# Design review: a minibinder against Mlr0480

A phenylalanine on one strand of Mlr0480, a protein from Hyphomicrobiales, offered a binder both an aromatic ring to cover and a backbone to hydrogen-bond with. The surrounding site mixed tyrosines, serines and glutamates with a leucine.

Target sequence, possibly a single domain: MKPHVRAAVAAIALSHSSGRNVSSVYSYSELKYVNIDASVQGNVVDAYDYNNSCHIDGTLPSLYHYGQNSHIDLQPQSGGQYDGYDYGSNSHFELTVSGNSAELYDYGEGGFFSFST

Starting binder, 81 residues: KLSKKEFREKGAERLKELGKEIEPSKYFVVNISESAAEGKTEEEILEILRKRGMDAIPFRDENGNVFYFLYPKEELEELAQ

The predicted pose of the binder on its target:
């Protein structure tokens, strides 16, 4: 997955899990903030990546990323777990939310990426 | 390149070696990108993470790759017993 796509799905999952809007996430992998608005009402997602000027929207688990013009599957599980697939990079990912932090494993790149609000 | 399972196993082993038994739900694993780490020492990276309220334990795999176990400073009080 591209770095900004990982940050977008993390922001969406953090918003979905908390029931609150997210205005940015800190990337521990990049040691910087990423400016992404994410609003999730039930399973209806409306997000905007200010760094890349692109929208992400849909109804979980089915999202569309307008920056890469491809779908993203983000399936909620129990206990803050999410299973995902990024059609833009043809990569599975797994995402775990705990409190205000998210951990993403990218099967395409074979690594962990972590975020917090 | 380590698999997800191998990362978890190495993390558990490293924490046990340090006398820490931290539940998997209490810490995160992160690979810090080469560009983010460029020009920084390990101590500088640890200090950046501490300013974010995180303690970090570096681990170097057999290929020389470094990853970090991150946990909130408050989680350590459960181990002080």
């Amino acid at each position: 997955m591209k770095p900004h796509v990982r940050a977008a799905v993390a922001a969406i999952a953090l918003s979905h899990s908390s029931g609150r809007n997210v205005s940015s996430v800190y990337s521990y992998s990049e040691l910087k903030y990423v400016n992404i608005d994410a609003s999730v009402q039930g399973n209806v997602v409306d997000a905007y990546d200010y760094n890349n000027s692109c929208h992400i929207d849909g109804t979980l688990p089915s999202l569309y990323h307008y920056g890469q013009n491809s779908h993203i599957d983000l399936q909620p599980q129990s206990g803050g777990q999410y299973d995902g697939y990024d059609y833009g990079s043809n990569s599975h990912f797994e995402l775990t939310v705990s409190g205000n932090s998210a951990e993403l494993y990218d099967y395409g790149e074979g690594g962990f990426f972590s975020f917090s609000t | 390149k380590l698999s997800k399972k191998e990362f978890r196993e190495k993390g558990a082993e490293r924490l046990k070696e340090l006398g820490k038994e931290i539940e998997p739900s209490k810490y995160f694993v992160v690979n810090i990108s080469e560009s983010a780490a460029e020009g920084k020492t390990e101590e500088e990276i640890l200090e950046i993470l501490r300013k974010r309220g995180m303690d970090a334990i570096p681990f170097r795999d057999e290929n020389g790759n470094v990853f970090y176990f991150l946990y909130p400073k408050e989680e350590l009080e459960e181990l002080a017993q």

All structures and effects here are predictions from models, with no experimental test behind them.

That phenylalanine, target F112, initially met the binder's first helix, its first strand and the following loop. The binder's second helix lay against target Y26, Y28 and L31. Each step was made on the baseline, meaning the best design so far. Residues not labelled as the target's belong to the binder.

## Step 1: Y27->E/F28->Y

Y27->E/F28->Y left computed binding about level, and the baseline stood. Loop position 27 only grazed target E103 with either side chain. On the first strand, F28 had touched target S98, S101 and E103; tyrosine retained only S101, with no evident net cost.

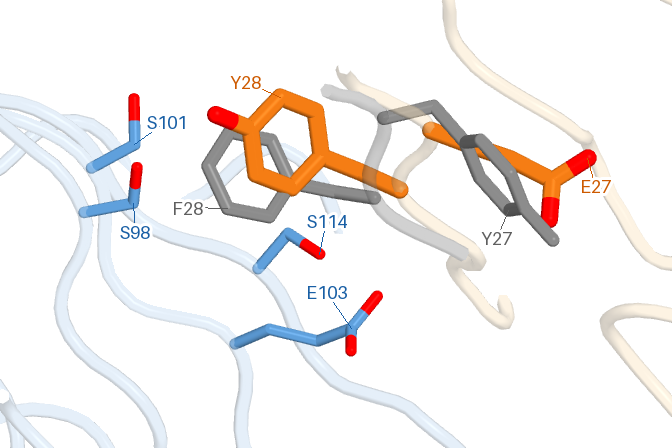
Y27->E/F28->Y near target S98, S101 and E103, with old side chains gray, new ones orange and target residues blue. Dashes in these pictures mark polar contacts in a single prediction; a bond that most other predictions lack is treated as absent in the text.

## Step 2: S25->Q/L49->R

S25->Q/L49->R was computed to be unfavorable. Loop residue S25 had skimmed target S98, while L49 in the second helix rested against target Y28. The variant could not be placed reliably, so a penalty for putting charge into that hydrophobic contact is only a guess.

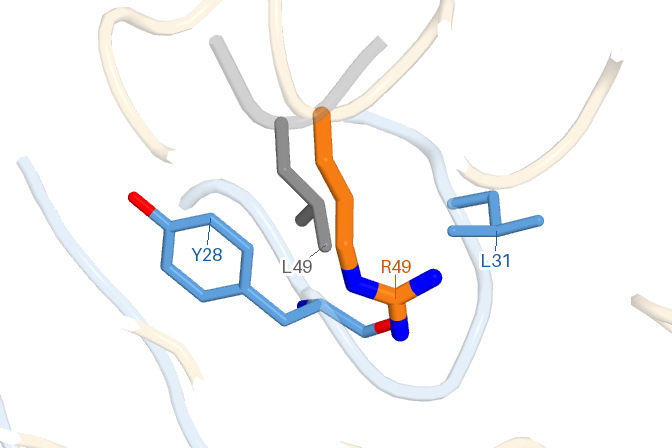
L49->R beside target Y28 and L31.

## Step 3: S25->L/V30->Y/I32->Y

With S25->L/V30->Y/I32->Y, computed binding went down. Strand residue V30 had nestled among target Y28, S29 and S114, and loop residue I32 against target L31. The tyrosines may have been too bulky together, but there was no dependable model of the complex to check.

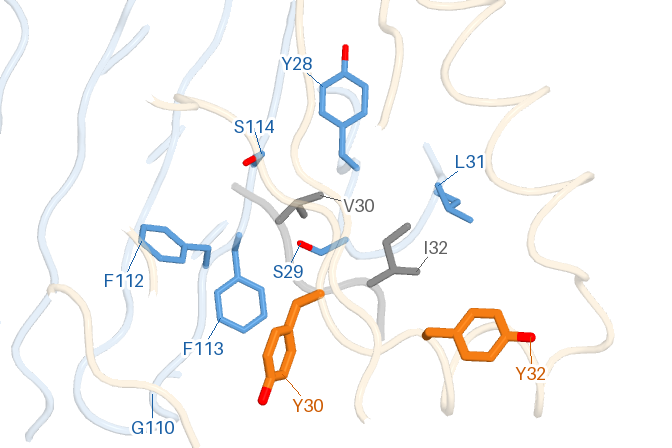
V30->Y/I32->Y overlaid on the earlier design's pose, near target Y28, S29, L31 and S114.

## Step 4: I48->L/R52->Q

The second-helix changes I48->L/R52->Q were computed to be roughly neutral and were not kept. Glutamine preserved arginine's contact with target Y26 and hydrogen bond to target Y33, but lost the bond to target S116. Position 48 drew back from target L31 as L49 reached it, perhaps compensating.

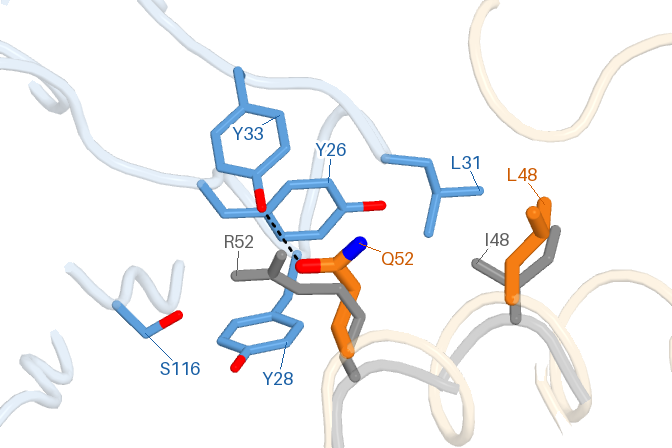
I48->L/R52->Q with target Y26, L31, Y33 and S116.

## Step 5: V29->I/V30->T

Computed binding went up sharply with V29->I/V30->T, which became the baseline. Like valine, I29 touched target F112 and made backbone hydrogen bonds to target E103 and S114. T30 stayed against target Y28 and S114, left target S29, and added a hydrogen bond to the backbone of target S114. Nearby, N31 lost its bond to target S29.

Threonine is close to valine in shape but carries a hydroxyl, so it plausibly satisfied a backbone group without needing more room. This step alone did not separate the two changes.

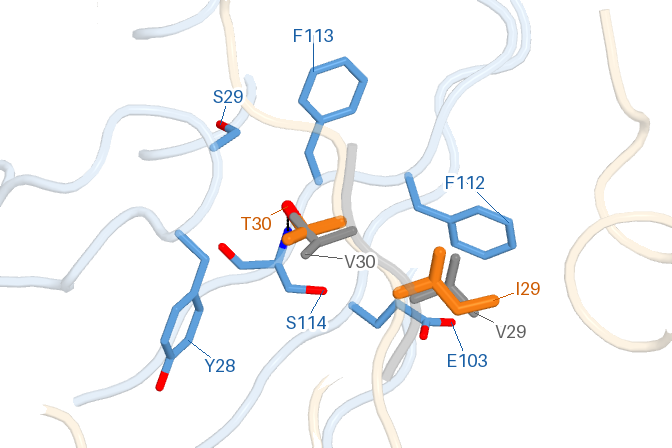
V29->I/V30->T among target Y28, E103, F112 and S114.

## Step 6: I29->N/L70->K

I29->N/L70->K sent computed binding down. Asparagine kept the backbone bonds of position 29 and added a hydrogen bond to target E103, while lysine on the third strand largely gave up leucine's contact with target Y28. The new bond apparently could not repay the loss of hydrophobic surface beside the target's rings, though either change could have been responsible.

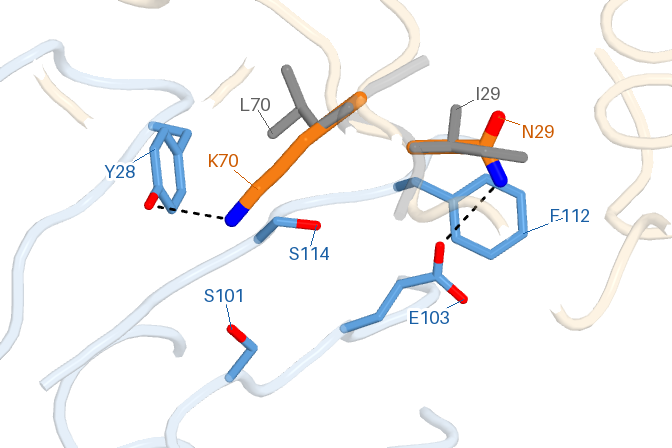
I29->N/L70->K near target Y28, E103 and F112.

## Step 7: F7->R/F28->H

F7->R/F28->H made little difference to computed binding, so the baseline remained. In the first helix, F7 had covered target Y105, G111 and F112; arginine retained F112 and bonded to the backbone of target G110. Histidine shifted from target S98 and S101 to target Y28, E103 and S114, hydrogen-bonding to the last. New polar contacts may have offset lost packing.

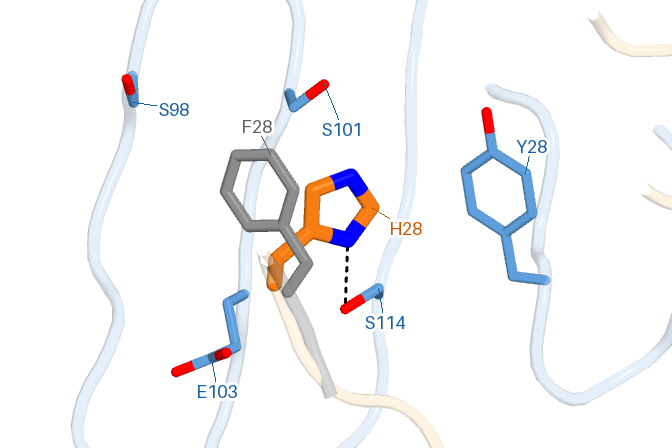
F28->H with target Y28, S98, S101, E103 and S114.

## Step 8: I29->V/P72->N

Computed binding held about steady after I29->V/P72->N, which was not carried forward. Valine reproduced isoleucine's contacts, and position 72 on the third strand had no lasting contact in either form. Since position 29 could revert without obvious cost, T30 looked like the main source of the gain in step 5.

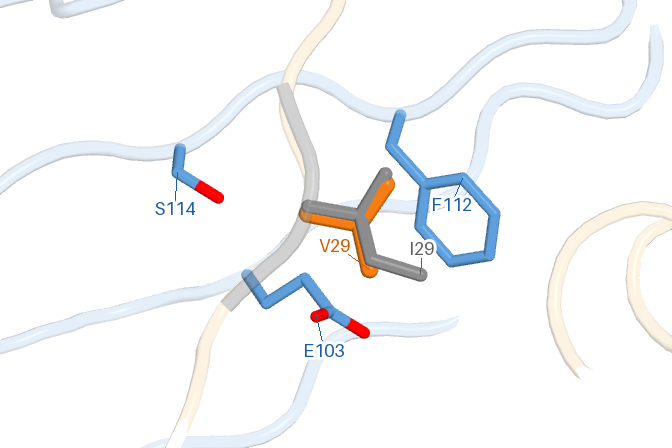
I29->V beside target E103, F112 and S114.

## Step 9: T30->G/K40->V

T30->G/K40->V was computed to be strongly unfavorable. Glycine lost both the packing against target Y28 and the bond to the backbone of target S114, and it may also have loosened the strand. Loop position 40 surrendered only a faint contact with target L31, making threonine's removal the likelier cause.

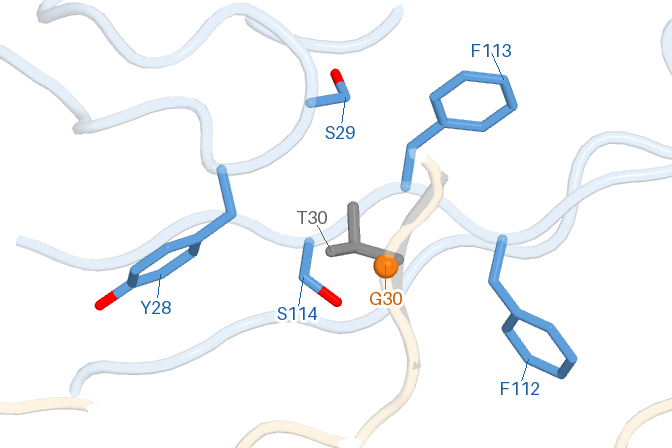
T30->G near target Y28, F112 and S114.

## Step 10: T30->Y/I32->V

After T30->Y/I32->V, computed binding went down steeply. Tyrosine lay against target Y28 and S29 but made no bond to target S114. V32 still reached target L31, though no longer target S29. A large ring seemed a poor substitute for threonine, whose hydroxyl sits much closer to the main chain.

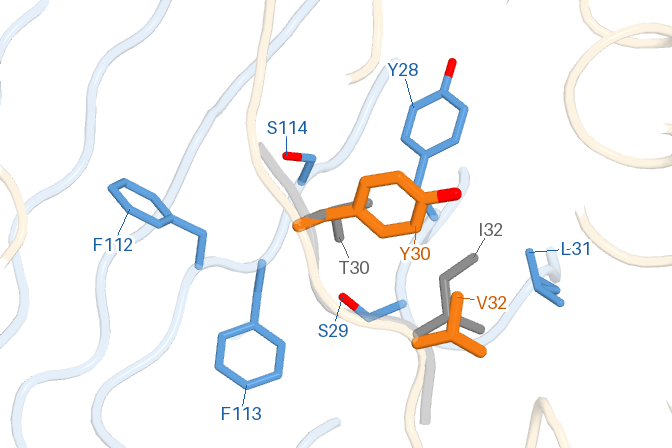
T30->Y/I32->V among target Y28, S29, L31 and S114.

## Step 11: F28->R/I32->F

The pair F28->R/I32->F was computed to be unfavorable. Arginine exchanged packing at target S98 and S101 for a hydrogen bond to the former and contact with target E103. F32 spread onto target Y28, while neighboring S33 lost its bond to target E30. The larger ring may have disturbed the loop, but its effect was not isolated.

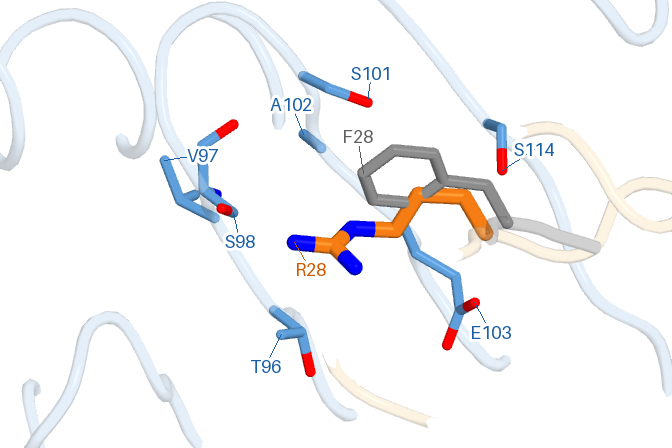
F28->R beside target S98, S101 and E103.

## Step 12: F7->L/R52->A

F7->L/R52->A was computed to be favorable, and both changes entered the baseline. L7 kept only the contact with target F112. A52 still touched target Y26 but gave up arginine's hydrogen bonds to target Y33 and S116. Meanwhile L49 reached target L31, and F67 on the third strand reached target F112. Smaller side chains may have let these hydrophobic residues settle closer.

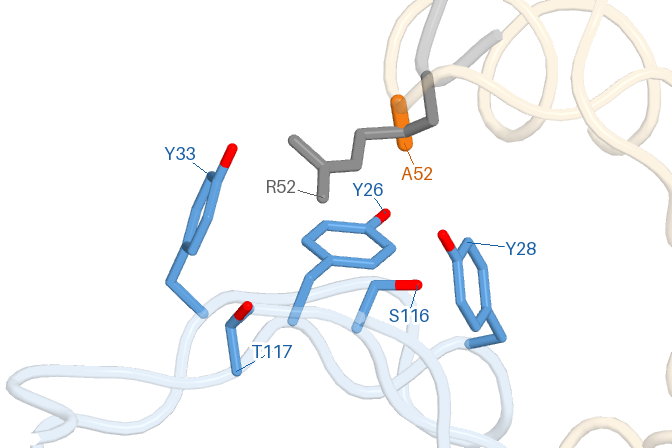
R52->A with target Y26, Y33 and S116.

## Step 13: T30->V/A52->R

The reversions T30->V/A52->R drove computed binding far down. Arginine recovered its bonds to target Y33 and S116, while L49 left target L31. Valine touched more target residues than threonine had, yet could not bond to the backbone of target S114. This again suggested that the hydroxyl mattered, although arginine may have shared the blame.

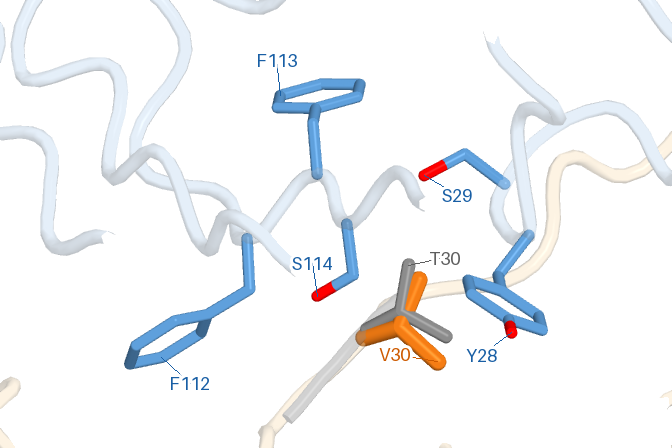
T30->V among target Y28, S29, F113 and S114.

## Step 14: K4->Q/L15->F/Y27->L

With K4->Q/L15->F/Y27->L, computed binding went up, giving a new baseline. In the first helix, Q4 lost lysine's salt bridge to target E94 but stayed against target Y105 and F112. F15 made no persistent contact, and L27 just brushed target E103. Elsewhere, F28 gained target A102 and the A52 backbone bonded to target Y28. The changed residues' own contacts did not explain the gain.

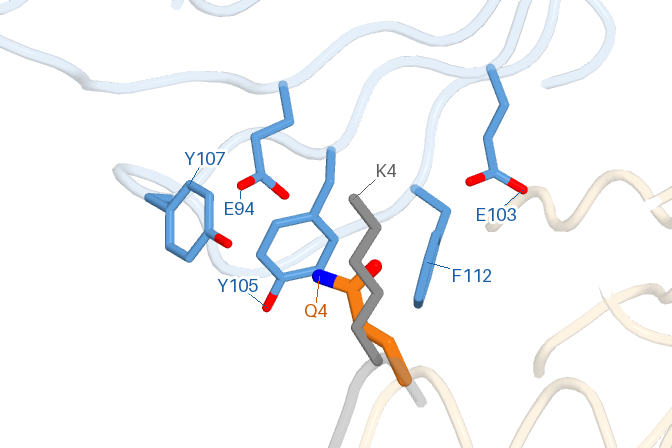
K4->Q near target E94, Y105 and F112.

## Step 15: S25->E/F28->M

S25->E/F28->M scarcely moved computed binding and was not retained. Position 25 stayed clear of the target. Methionine kept target S101 and traded target S98 and A102 for target Y28 and S114, while A52 lost its backbone bond. The flexible side chain seemingly found a comparable fit.

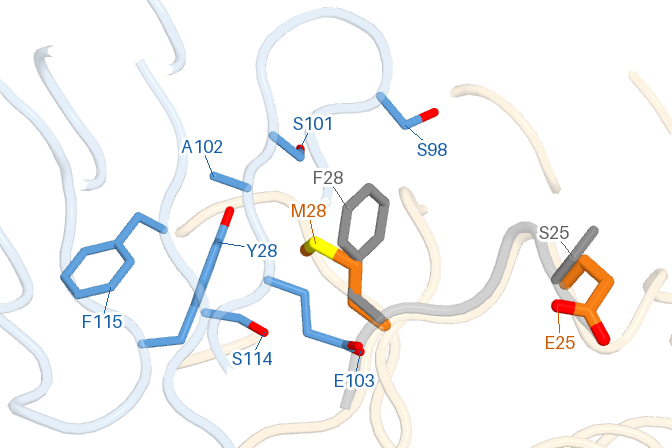
S25->E/F28->M with target Y28, S98, S101, A102 and S114.

## Step 16: L27->Y/F28->M

Computed binding went down with L27->Y/F28->M. Methionine made the same contacts as in step 15, where it had been tolerated, which pointed toward a preference for leucine at 27. Both leucine and tyrosine only grazed target E103, so the contacts offered no clear reason.

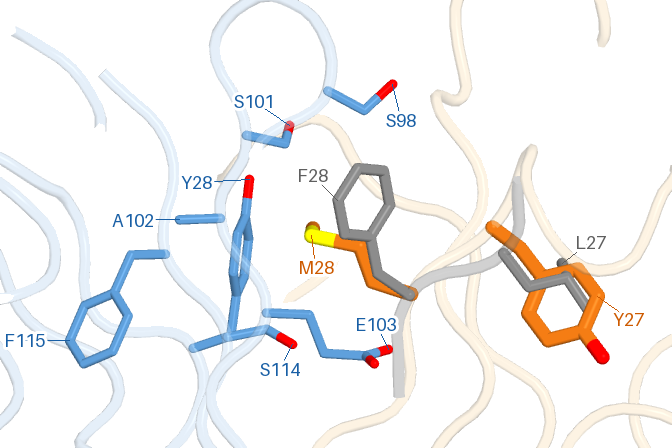
L27->Y/F28->M near target Y28, S101, E103 and S114.

## Step 17: Q4->F/I29->V

Q4->F/I29->V was computed to be unfavorable. Phenylalanine met target Y105 and F112 as glutamine had, and valine preserved the strand contacts, though I32 lost touch with target S29. Valine's acceptance in step 8 cast more suspicion on F4, but the contacts left the cause open.

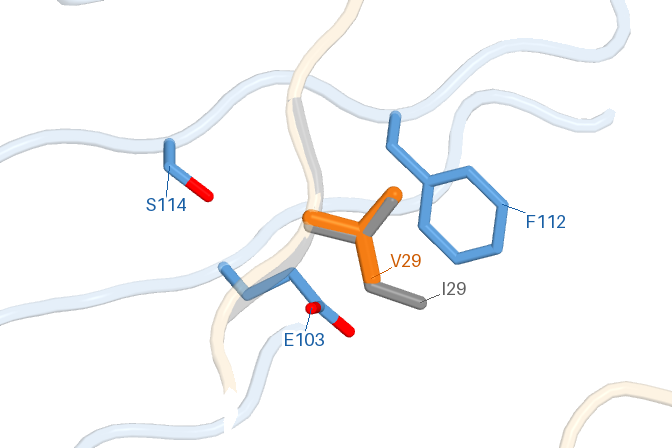
I29->V with target E103, F112 and S114.

## Step 18: L7->A/I48->H

L7->A/I48->H brought computed binding down. Alanine hardly reached target F112, and F67 lost that ring too. Histidine remained against target L31, but as a more polar partner than isoleucine. Poorer hydrophobic cover at either spot could explain the decline, which came despite a new hydrogen bond from Q4 to target E94.

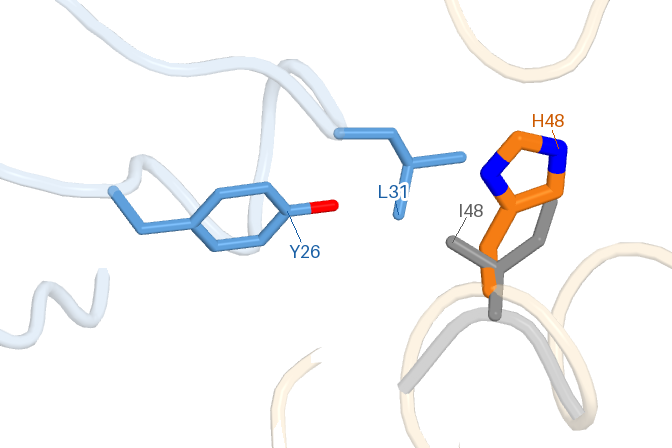
I48->H beside target Y26 and L31.

## The resulting design

The best design came from step 14 and carried K4->Q/F7->L/L15->F/Y27->L/V29->I/V30->T/R52->A. Its computed binding was far above that of the start, and its interface was predicted with confidence.

Final sequence: KLSQKELREKGAERFKELGKEIEPSKLFITNISESAAEGKTEEEILEILRKAGMDAIPFRDENGNVFYFLYPKEELEELAQ

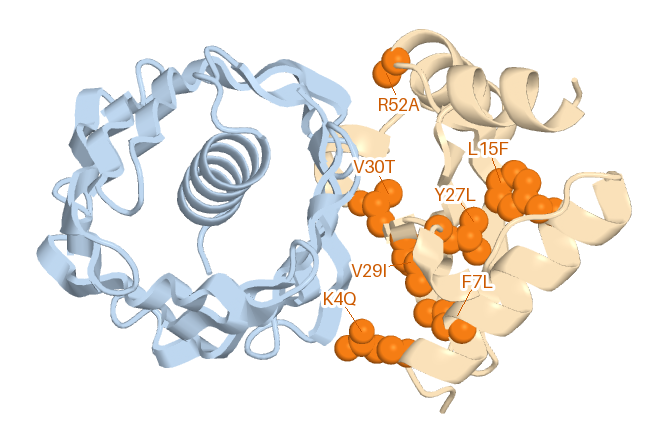
The whole final complex, with the target pale blue, the binder pale orange and side chains that differ from the start as orange spheres.

## What this target wants from a binder

The predictions favored a hydrogen-bonded strand and loop at the center, with the backbone of position 29 meeting target E103 and S114, N31 pairing with target F112, and S33 pairing with target S29. The clearest side-chain preference was for threonine at 30, small and able to bond to the backbone of target S114. Every variant that replaced it, with glycine, valine or tyrosine, fared far worse, although each carried a second change.

Around that center, the predictions favored hydrophobic cover: L7, I29 and F67 on target F112; I32, I48 and L49 on target L31; and L49, M54 and L70 on target Y28. Position 28 accepted tyrosine, histidine or methionine in some combinations, and leucine appeared preferable to tyrosine at 27. R8 retained its salt bridge to target E103, whereas the salt bridge from position 4 and the side-chain hydrogen bonds from 52 were dispensable, with glutamine and alanine serving there.

On the evidence of combined changes, the predictions argued against aromatic residues at 4, 30 or 32, alanine at 7, asparagine at 29, histidine at 48, and positive charge at 49 or 70.